# Shaping a minibinder against the ferric uptake regulation protein

This site on the bacterial ferric uptake regulation protein poses a mixed chemical problem. A tyrosine and several aliphatic side chains offer nonpolar surface, but they share the site with arginines and glutamates. A binder has to cover the nonpolar groups while leaving the charges either paired or in contact with water.

Target sequence: MNDPERTFAEFLKSKGLKFTPERREILRVIFATHEHFDVETLFEVMKKRGERTSLATIYRLVPLLIESGMIRRATRLDGHVTYEHVFGHKPHHHLVCVKCGQIVEFRDEGIEQLLTEVCQKYDFSPIDQRLGVRGVCSSCREG

Starting minibinder, 79 residues: GLLVKFRRGKNEALVFAPGNPDRPEKEEYLVVLKMDNGILTFAVDLKTGEIRFLNVDQTVDEEAESLLQDAIERLKKAL

Structure prediction before any mutation:
Amino acid sequence: MNDPERTFAEFLKSKGLKFTPERREILRVIFATHEHFDVETLFEVMKKRGERTSLATIYRLVPLLIESGMIRRATRLDGHVTYEHVFGHKPHHHLVCVKCGQIVEFRDEGIEQLLTEVCQKYDFSPIDQRLGVRGVCSSCREG
Amino acid sequence: GLLVKFRRGKNEALVFAPGNPDRPEKEEYLVVLKMDNGILTFAVDLKTGEIRFLNVDQTVDEEAESLLQDAIERLKKAL
Repeated sequence: MNDPERTFAEFLKSKGLKFTPERREILRVIFATHEHFDVETLFEVMKKRGERTSLATIYRLVPLLIESGMIRRATRLDGHVTYEHVFGHKPHHHLVCVKCGQIVEFRDEGIEQLLTEVCQKYDFSPIDQRLGVRGVCSSCREG
Repeated sequence: GLLVKFRRGKNEALVFAPGNPDRPEKEEYLVVLKMDNGILTFAVDLKTGEIRFLNVDQTVDEEAESLLQDAIERLKKAL
């Protein structure tokens, strides 16, 4: 159940698409990466591993990876577009100080249960959940 | 291979030679637009004029459409 390769292979099969050796290797490298990645950095990592995967092949696969729920798009503060793998991740919620940009990440079973109940009420099949609160931290409120 | 690469303002466009394994009989160029709010990908068939937008989580605004047309024009000149 927590096998991203099996899940992605089933997604591709359901759309009549091929899970080529190149696509499999791209997926493997993505999930071996600890943090966010961008396409050019992923390409350089694959080259260093001796893979012959082209940059175009990676760009072609990204939309499918997003549609399947394997990764999602993220944009850094400097506007640089990156991706993060989301398969098998537990929900992470955050508080953001609008003054200094401090981020507090947290998990809370009560919040997660309430979101589950909301999804049930509206007959929603959730892929992931991520709740954010914007506010002012104690340091910025006092200073 | 990469056939076209250029910048326009803060945005960048890349055009790659055909090579879609899911549609090997099609001569589809891959156009990648690197924009402030995302990376947009298109499959472009110059013989038929067909253009397919490949991202499910994004939309195409007027700036992206303009950049796409610029990329296609440059591709035509490079061929």

The starting binder lays side chains from its strands against the target helix that carries L55, A56, Y59 and R60. Around this patch, binder D22, K34 and D57 form salt bridges with target R23, E40 and R73, respectively.

All structures and binding effects described here are predicted by computation, not measured in a laboratory. Each candidate is compared with the parent, meaning the best design up to that point.

## Candidate 1: F16L

The substitution F16L is predicted to be damaging, and the starting design remains the parent. Binder F16, on the second strand, rests against target L55, A56 and Y59. Leucine is also hydrophobic, but it is smaller and may be unable to span these residues as the flat ring does. The candidate cannot be placed reliably on the target, so its own contacts are unknown.

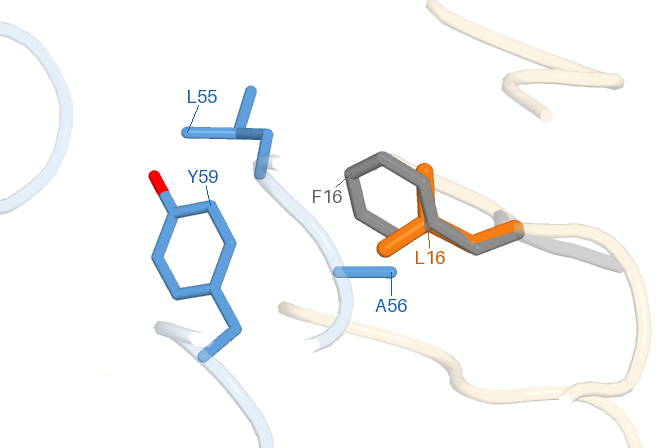
F16L overlaid on the parent's pose, with the old side chain in gray, the new one in orange, and target L55, A56 and Y59 in blue. These views use one predicted model apiece and draw its polar contacts as dashes; a bond that most other predictions lack is treated as absent in the text.

## Candidate 2: L30F

With L30F, predicted affinity is essentially unchanged, so leucine stays. Binder L30 projects from the third strand toward target A56, Y59 and R60. Phenylalanine still meets Y59 and R60 but loses A56. Elsewhere, binder L14 and I39 lose contact with target Y59 and V81, respectively, and the backbone of binder A17 no longer hydrogen-bonds to target R60. The contacts do not explain why these losses carry no evident cost.

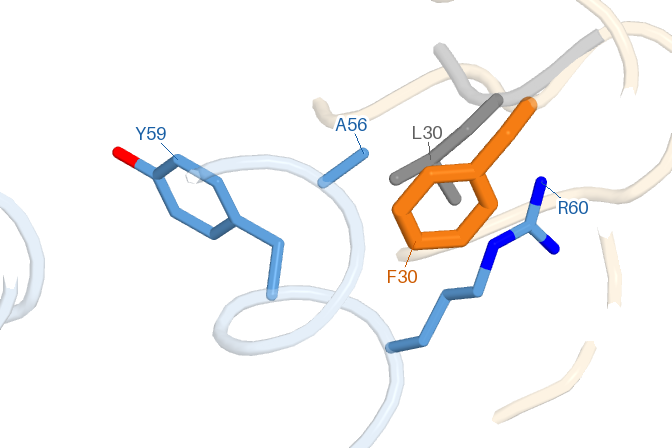
L30F beside target A56, Y59 and R60.

## Candidate 3: L30Y

The modelled interface deteriorates with L30Y, which is not kept. The leucine that meets target A56, Y59 and R60 gives way to a phenol, and no dependable binding arrangement emerges. Since phenylalanine is tolerated here, the ring alone is an unlikely cause. The added hydroxyl may need more room, or may be buried without a hydrogen-bond partner.

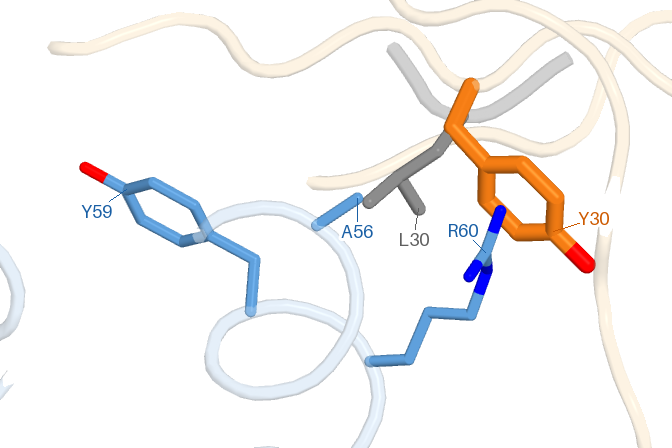
L30Y with target A56, Y59 and R60.

## Candidate 4: N37D

N37D is predicted to be tolerated, without a gain that would displace the parent. Binder N37 sits in a loop and hydrogen-bonds to target R73 through its backbone, and aspartate does the same. A negative charge near an arginine can look attractive, but no salt bridge to the new side chain appears.

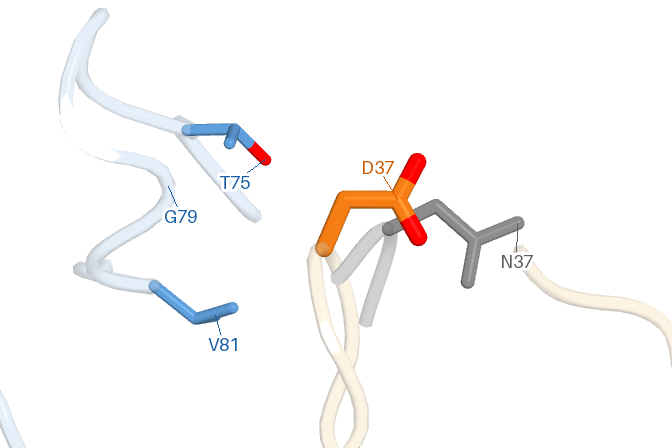
N37D near target T75, G79 and V81.

## Candidate 5: E28Y

Predicted affinity decreases with E28Y, and glutamate is retained. Binder E28, a loop residue, only grazes target R60, while the tyrosine variant has no trustworthy placement. Opposite charges attract without close contact, so the glutamate may contribute more than its position suggests. The bulk of tyrosine is another possible cause.

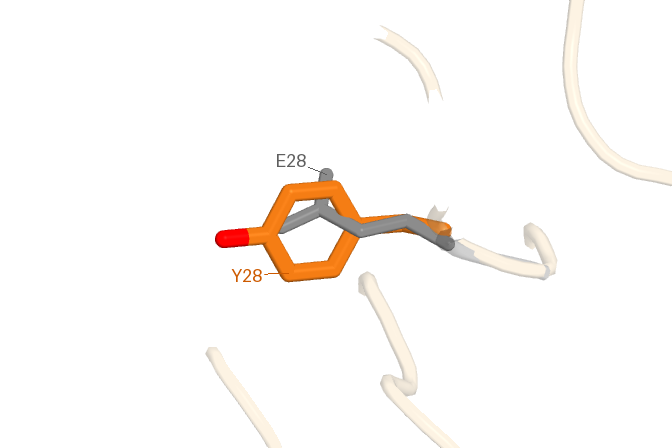
E28Y overlaid on the parent's pose, with no target residue close enough to draw.

## Candidate 6: P21T

P21T is predicted to be damaging and is set aside. Binder P21 lies in a loop at the fringe of target R23, and the model cannot settle how the threonine variant sits. So marginal a contact explains little. Proline restricts backbone rotation, however, and may hold the neighbouring binder D22 in position for its salt bridge.

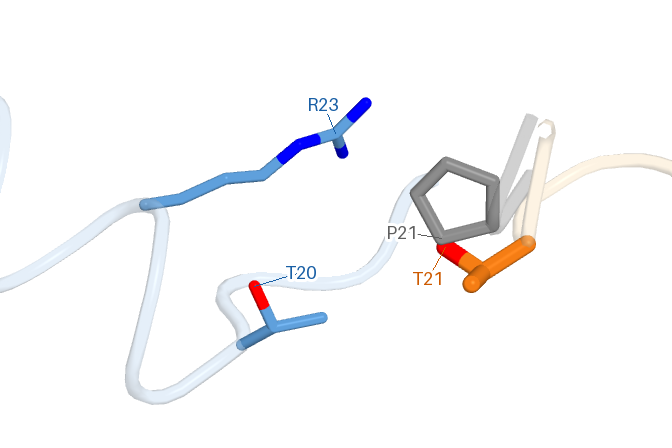
P21T overlaid on the parent's pose, near target T20 and R23.

## Candidate 7: N37S

N37S leaves predicted affinity about level, and the parent stands. The backbone hydrogen bond from binder N37 to target R73 gives way to a glancing contact with the same arginine. Asparagine, aspartate and serine all fare similarly, which suggests that neither this bond nor the choice among these small polar side chains matters much.

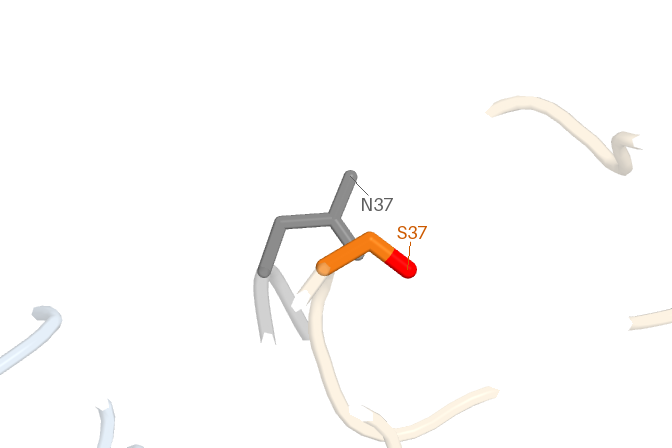
N37S, with no target residue near enough to be shown.

## Candidate 8: F16Y and D22L

When F16Y and D22L are made together, the modelled interface deteriorates, and neither is kept. The first adds a hydroxyl to the ring that covers target L55, A56 and Y59. The second removes a loop carboxylate that pairs with target R23. Either a buried polar group or a lost salt bridge could be responsible, but the bound geometry is uncertain and this candidate cannot separate them.

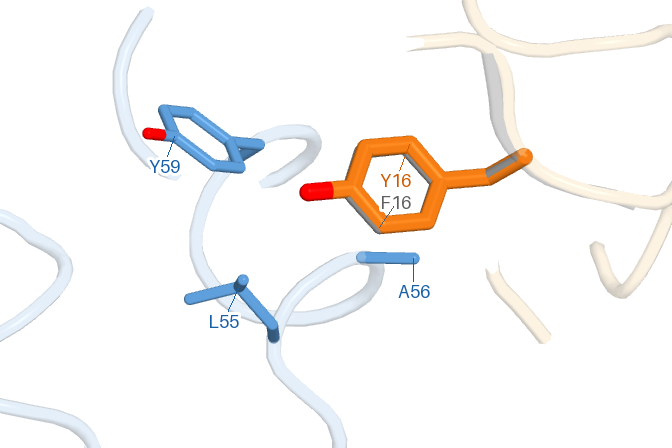
F16Y overlaid on the parent's pose, with target L55, A56 and Y59.

## Candidate 9: D22M

D22M decreases predicted affinity, so aspartate stays. Binder D22 both leans against target L17 and pairs with target R23. Methionine could in principle supply the nonpolar contact, but it cannot complement the arginine's charge. Loss of that pairing is a plausible cause, although there is no reliable complex to inspect.

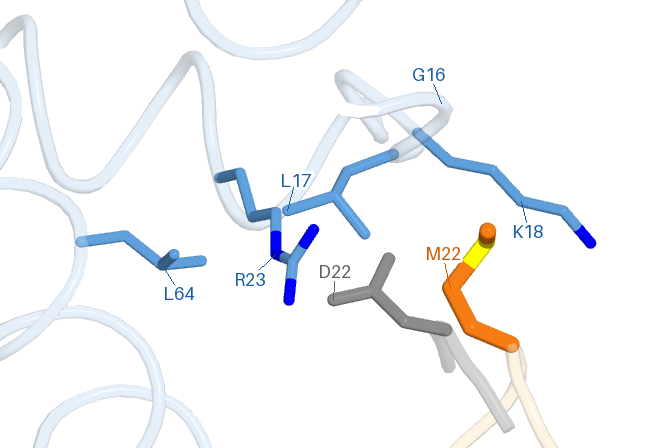
D22M overlaid on the parent's pose, among target G16, L17, K18, R23 and L64.

## Candidate 10: N37G

The modelled interface improves with N37G, and this candidate becomes the parent. Glycine keeps the backbone hydrogen bond to target R73, adds one to target T75, and bonds directly to the backbone of target G79. Farther away, the backbone of binder P21 gains a hydrogen bond to target K18, while binder Q58 loses its hydrogen bond to target R73.

Glycine can adopt backbone angles that are costly for residues with side chains. It probably lets this loop approach the target in a way that asparagine, aspartate and serine do not.

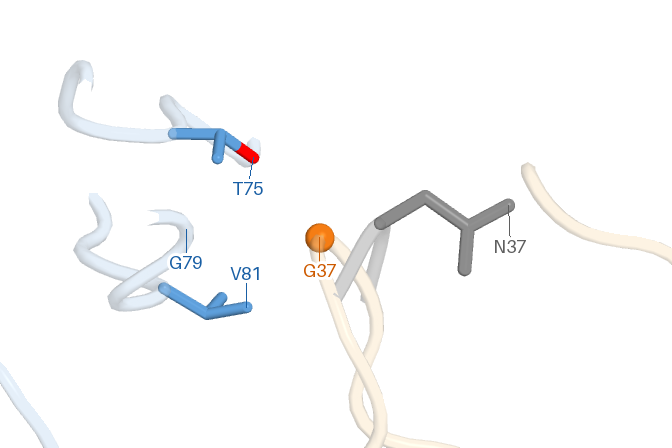
N37G beside target T75, G79 and V81.

## Candidate 11: Q58E

Q58E is predicted to be damaging and is not carried forward. In the parent, binder Q58 lies in a loop against target R73. Glutamate has nearly the same shape, yet the variant's position on the target is unresolved. Binder D57 already offers that arginine a negative charge, so a second carboxylate next door may bring more repulsion and desolvation cost than attraction.

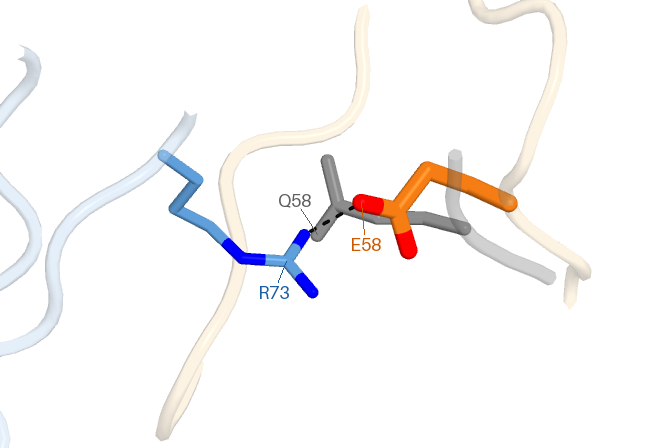
Q58E next to target R73.

## Candidate 12: D36P

Predicted affinity increases sharply with D36P, which joins N37G in the parent. Binder D36 skims target D78 and G79, whereas proline only brushes G79. Binder G37 also loses its hydrogen bond to target T75, so the contacts do not account for the gain.

Proline followed by glycine often favors a tight turn, which could preorganize this loop. The substitution also removes a negative charge from the vicinity of target D78. Either effect may contribute.

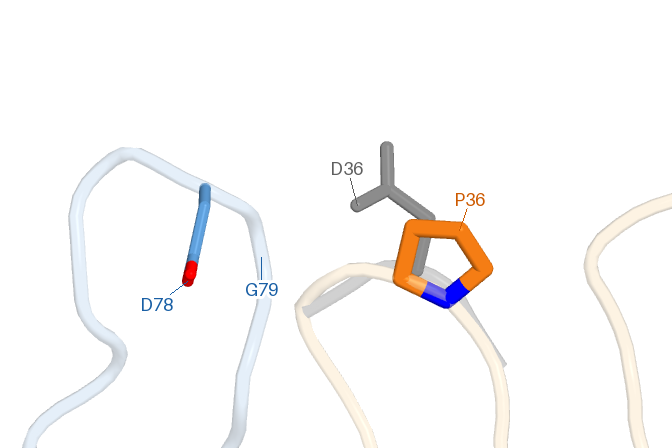
D36P near target D78 and G79.

## Candidate 13: G38R and Q58F

The combination of G38R and Q58F is predicted to be advantageous, and both enter the parent. At binder position 38, on the fourth strand, arginine makes only marginal contact with target V81, as glycine does. At binder position 58, phenylalanine takes over glutamine's contact with target R73, while binder D57 loses a backbone hydrogen bond to that arginine.

An aromatic face suits arginine's flat, positively charged end, and replacing glycine can steady a strand. Neither substitution is tested alone, so the credit belongs to the pair.

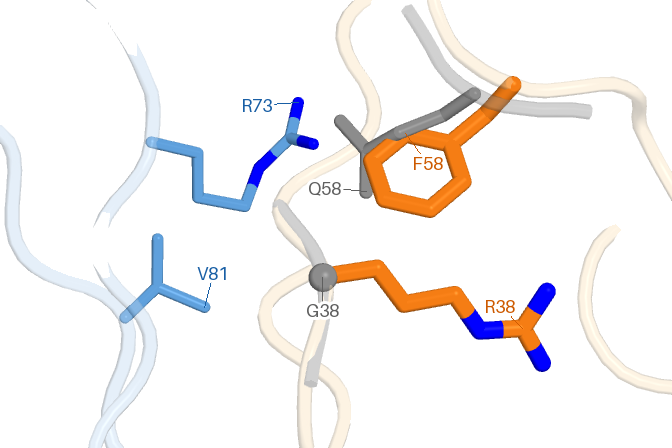
Q58F and G38R with target R73 and V81.

## Candidate 14: D22L

With D22L alone, the modelled interface deteriorates severely, and the parent is unchanged. Binder D22 now contacts target L17, hydrogen-bonds to the backbone of target K18 and pairs with target R23. A leucine side chain can make neither polar interaction, and the variant finds no convincing placement. Together with D22M, this suggests that nonpolar bulk cannot stand in for the carboxylate.

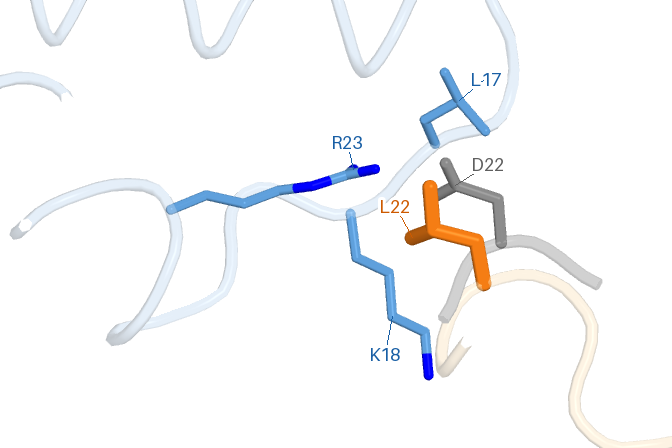
D22L beside target L17, K18 and R23.

## Candidate 15: R38L

R38L is predicted to be strongly damaging, so arginine remains. Binder R38 hardly reaches target V81, and the leucine variant's geometry is too uncertain to read. Although leucine might seem a natural partner for valine, arginine may matter for its charge or its effect on the adjoining turn. The contacts leave the size of this loss unexplained.

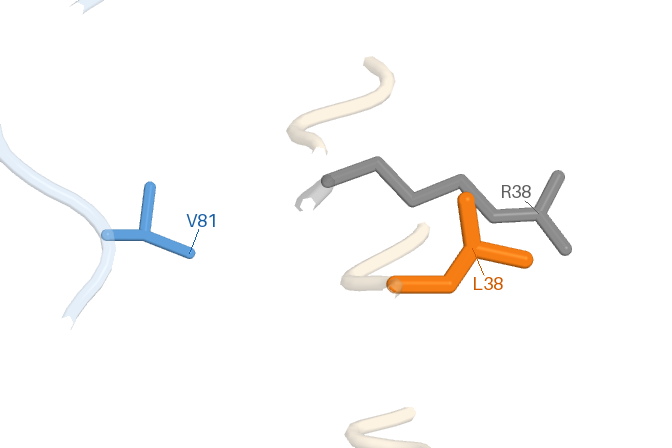
R38L near target V81.

## Candidate 16: G19Q

Predicted affinity decreases steeply with G19Q, which is dropped. Binder G19 has only a faint contact with target R60, and no well-defined complex is obtained with glutamine. This loop also carries binder A17, P21 and D22, all of which make polar contacts with the target. Adding a side chain may crowd the loop or disfavor the shape that aligns them.

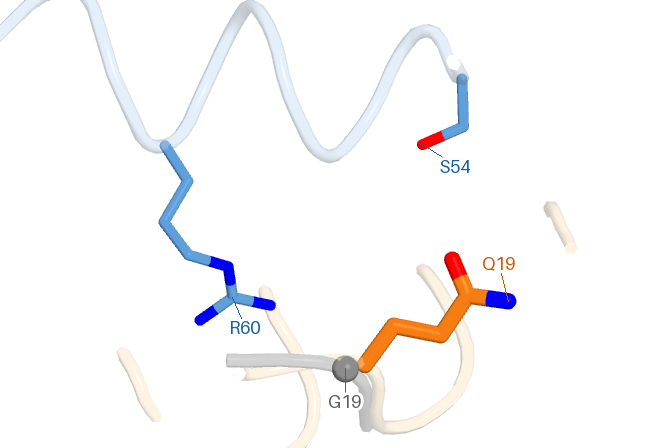
G19Q with target S54 and R60.

## Candidate 17: E28K and F58S

Together, E28K and F58S greatly decrease predicted affinity, and neither is retained. Lysine at binder position 28 grazes target R60 as glutamate does, but with the charge reversed. Serine at binder position 58 exchanges the ring's contact with target R73 for a hydrogen bond. Binder G37 regains its bond to target T75, while binder P21 loses its contacts with target K18 and T20.

Charge repulsion and lost aromatic contact are both plausible causes. Whichever dominates, the new hydrogen bonds do not compensate.

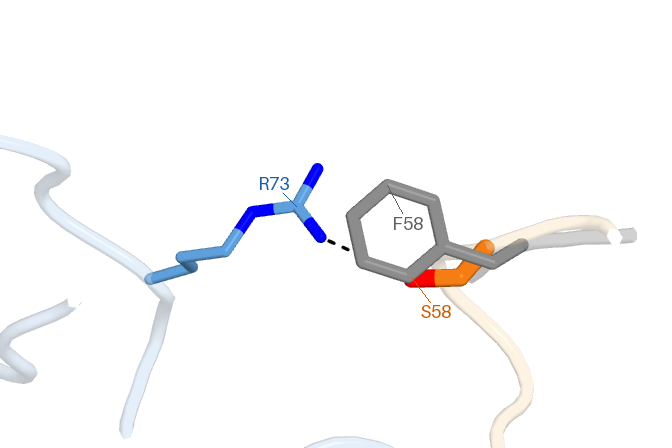
F58S next to target R73.

## Candidate 18: G19R and V56P

The modelled interface deteriorates markedly with G19R and V56P, leaving the parent in place. Arginine at binder position 19 stays at the edge of target R60. In another binder loop, P56 keeps valine's contact with target E67 and adds target P63. Binder N20 gains contact with target R60, but the backbones of binder A17 and P21 lose their hydrogen bonds to target R60 and K18, respectively.

Those losses fit the idea, raised by G19Q, that this loop depends on glycine, although V56P may share the blame.

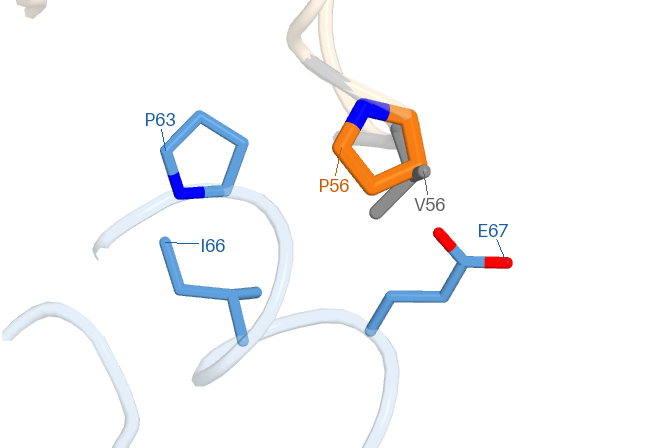
V56P among target P63, I66 and E67.

## Candidate 19: R74K

R74K is predicted to be tolerated but brings no clear benefit, so it is not adopted. Binder position 74 lies on the helix, where neither arginine nor lysine makes lasting contact with the target. A neutral outcome is consistent with a charge-preserving exchange outside the interface.

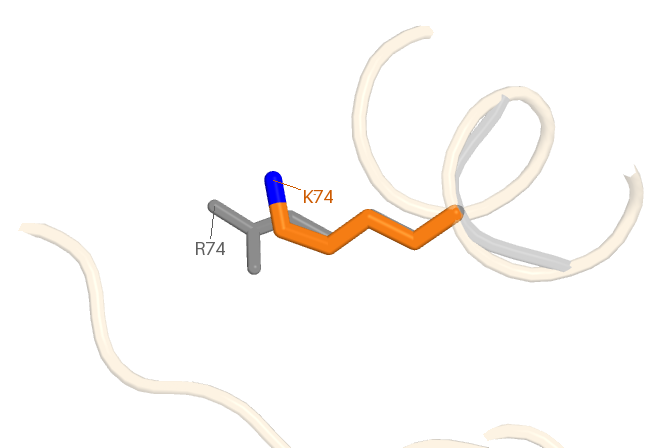
R74K with the parent overlaid on the candidate's pose and no target residue close enough to draw.

## The final design

The best design is candidate 13, which carries D36P, N37G, G38R and Q58F. Its predicted affinity is far higher than that of the starting design, and its interface is modelled with confidence.

Final sequence: GLLVKFRRGKNEALVFAPGNPDRPEKEEYLVVLKMPGRILTFAVDLKTGEIRFLNVDFTVDEEAESLLQDAIERLKKAL

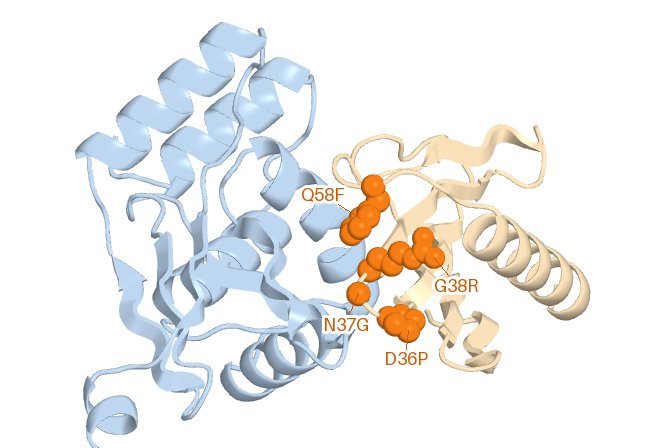
The whole final complex, with the target in pale blue, the binder in pale orange and the side chains that differ from the start as orange spheres.

## What this target wants from a binder

The predictions favor a hydrophobic strand surface, in which binder L14, F16, L30, V32 and I39 together cover target L55, A56, Y59, R60 and V81. Binder position 16 prefers phenylalanine to leucine, and position 30 accepts leucine or phenylalanine but fares worse with tyrosine. Binder L54 and V56 extend the contact to target P63 and E67.

Around this core, the favored design pairs binder D22, K34 and D57 with target R23, E40 and R73. Of these binder residues only D22 is varied, and its hydrophobic replacements are predicted to be damaging. The models also favor binder F58 against target R73, in combination with binder R38.

In the binder's loops, the predictions favor proline at 36 and glycine at 37, whose backbone bonds to target G79, along with the existing G19 and P21. They argue against glutamate at binder position 58, leucine at 38 and tyrosine at 28. They also call for care with residues that scarcely meet the target, since several of the largest predicted changes arise there.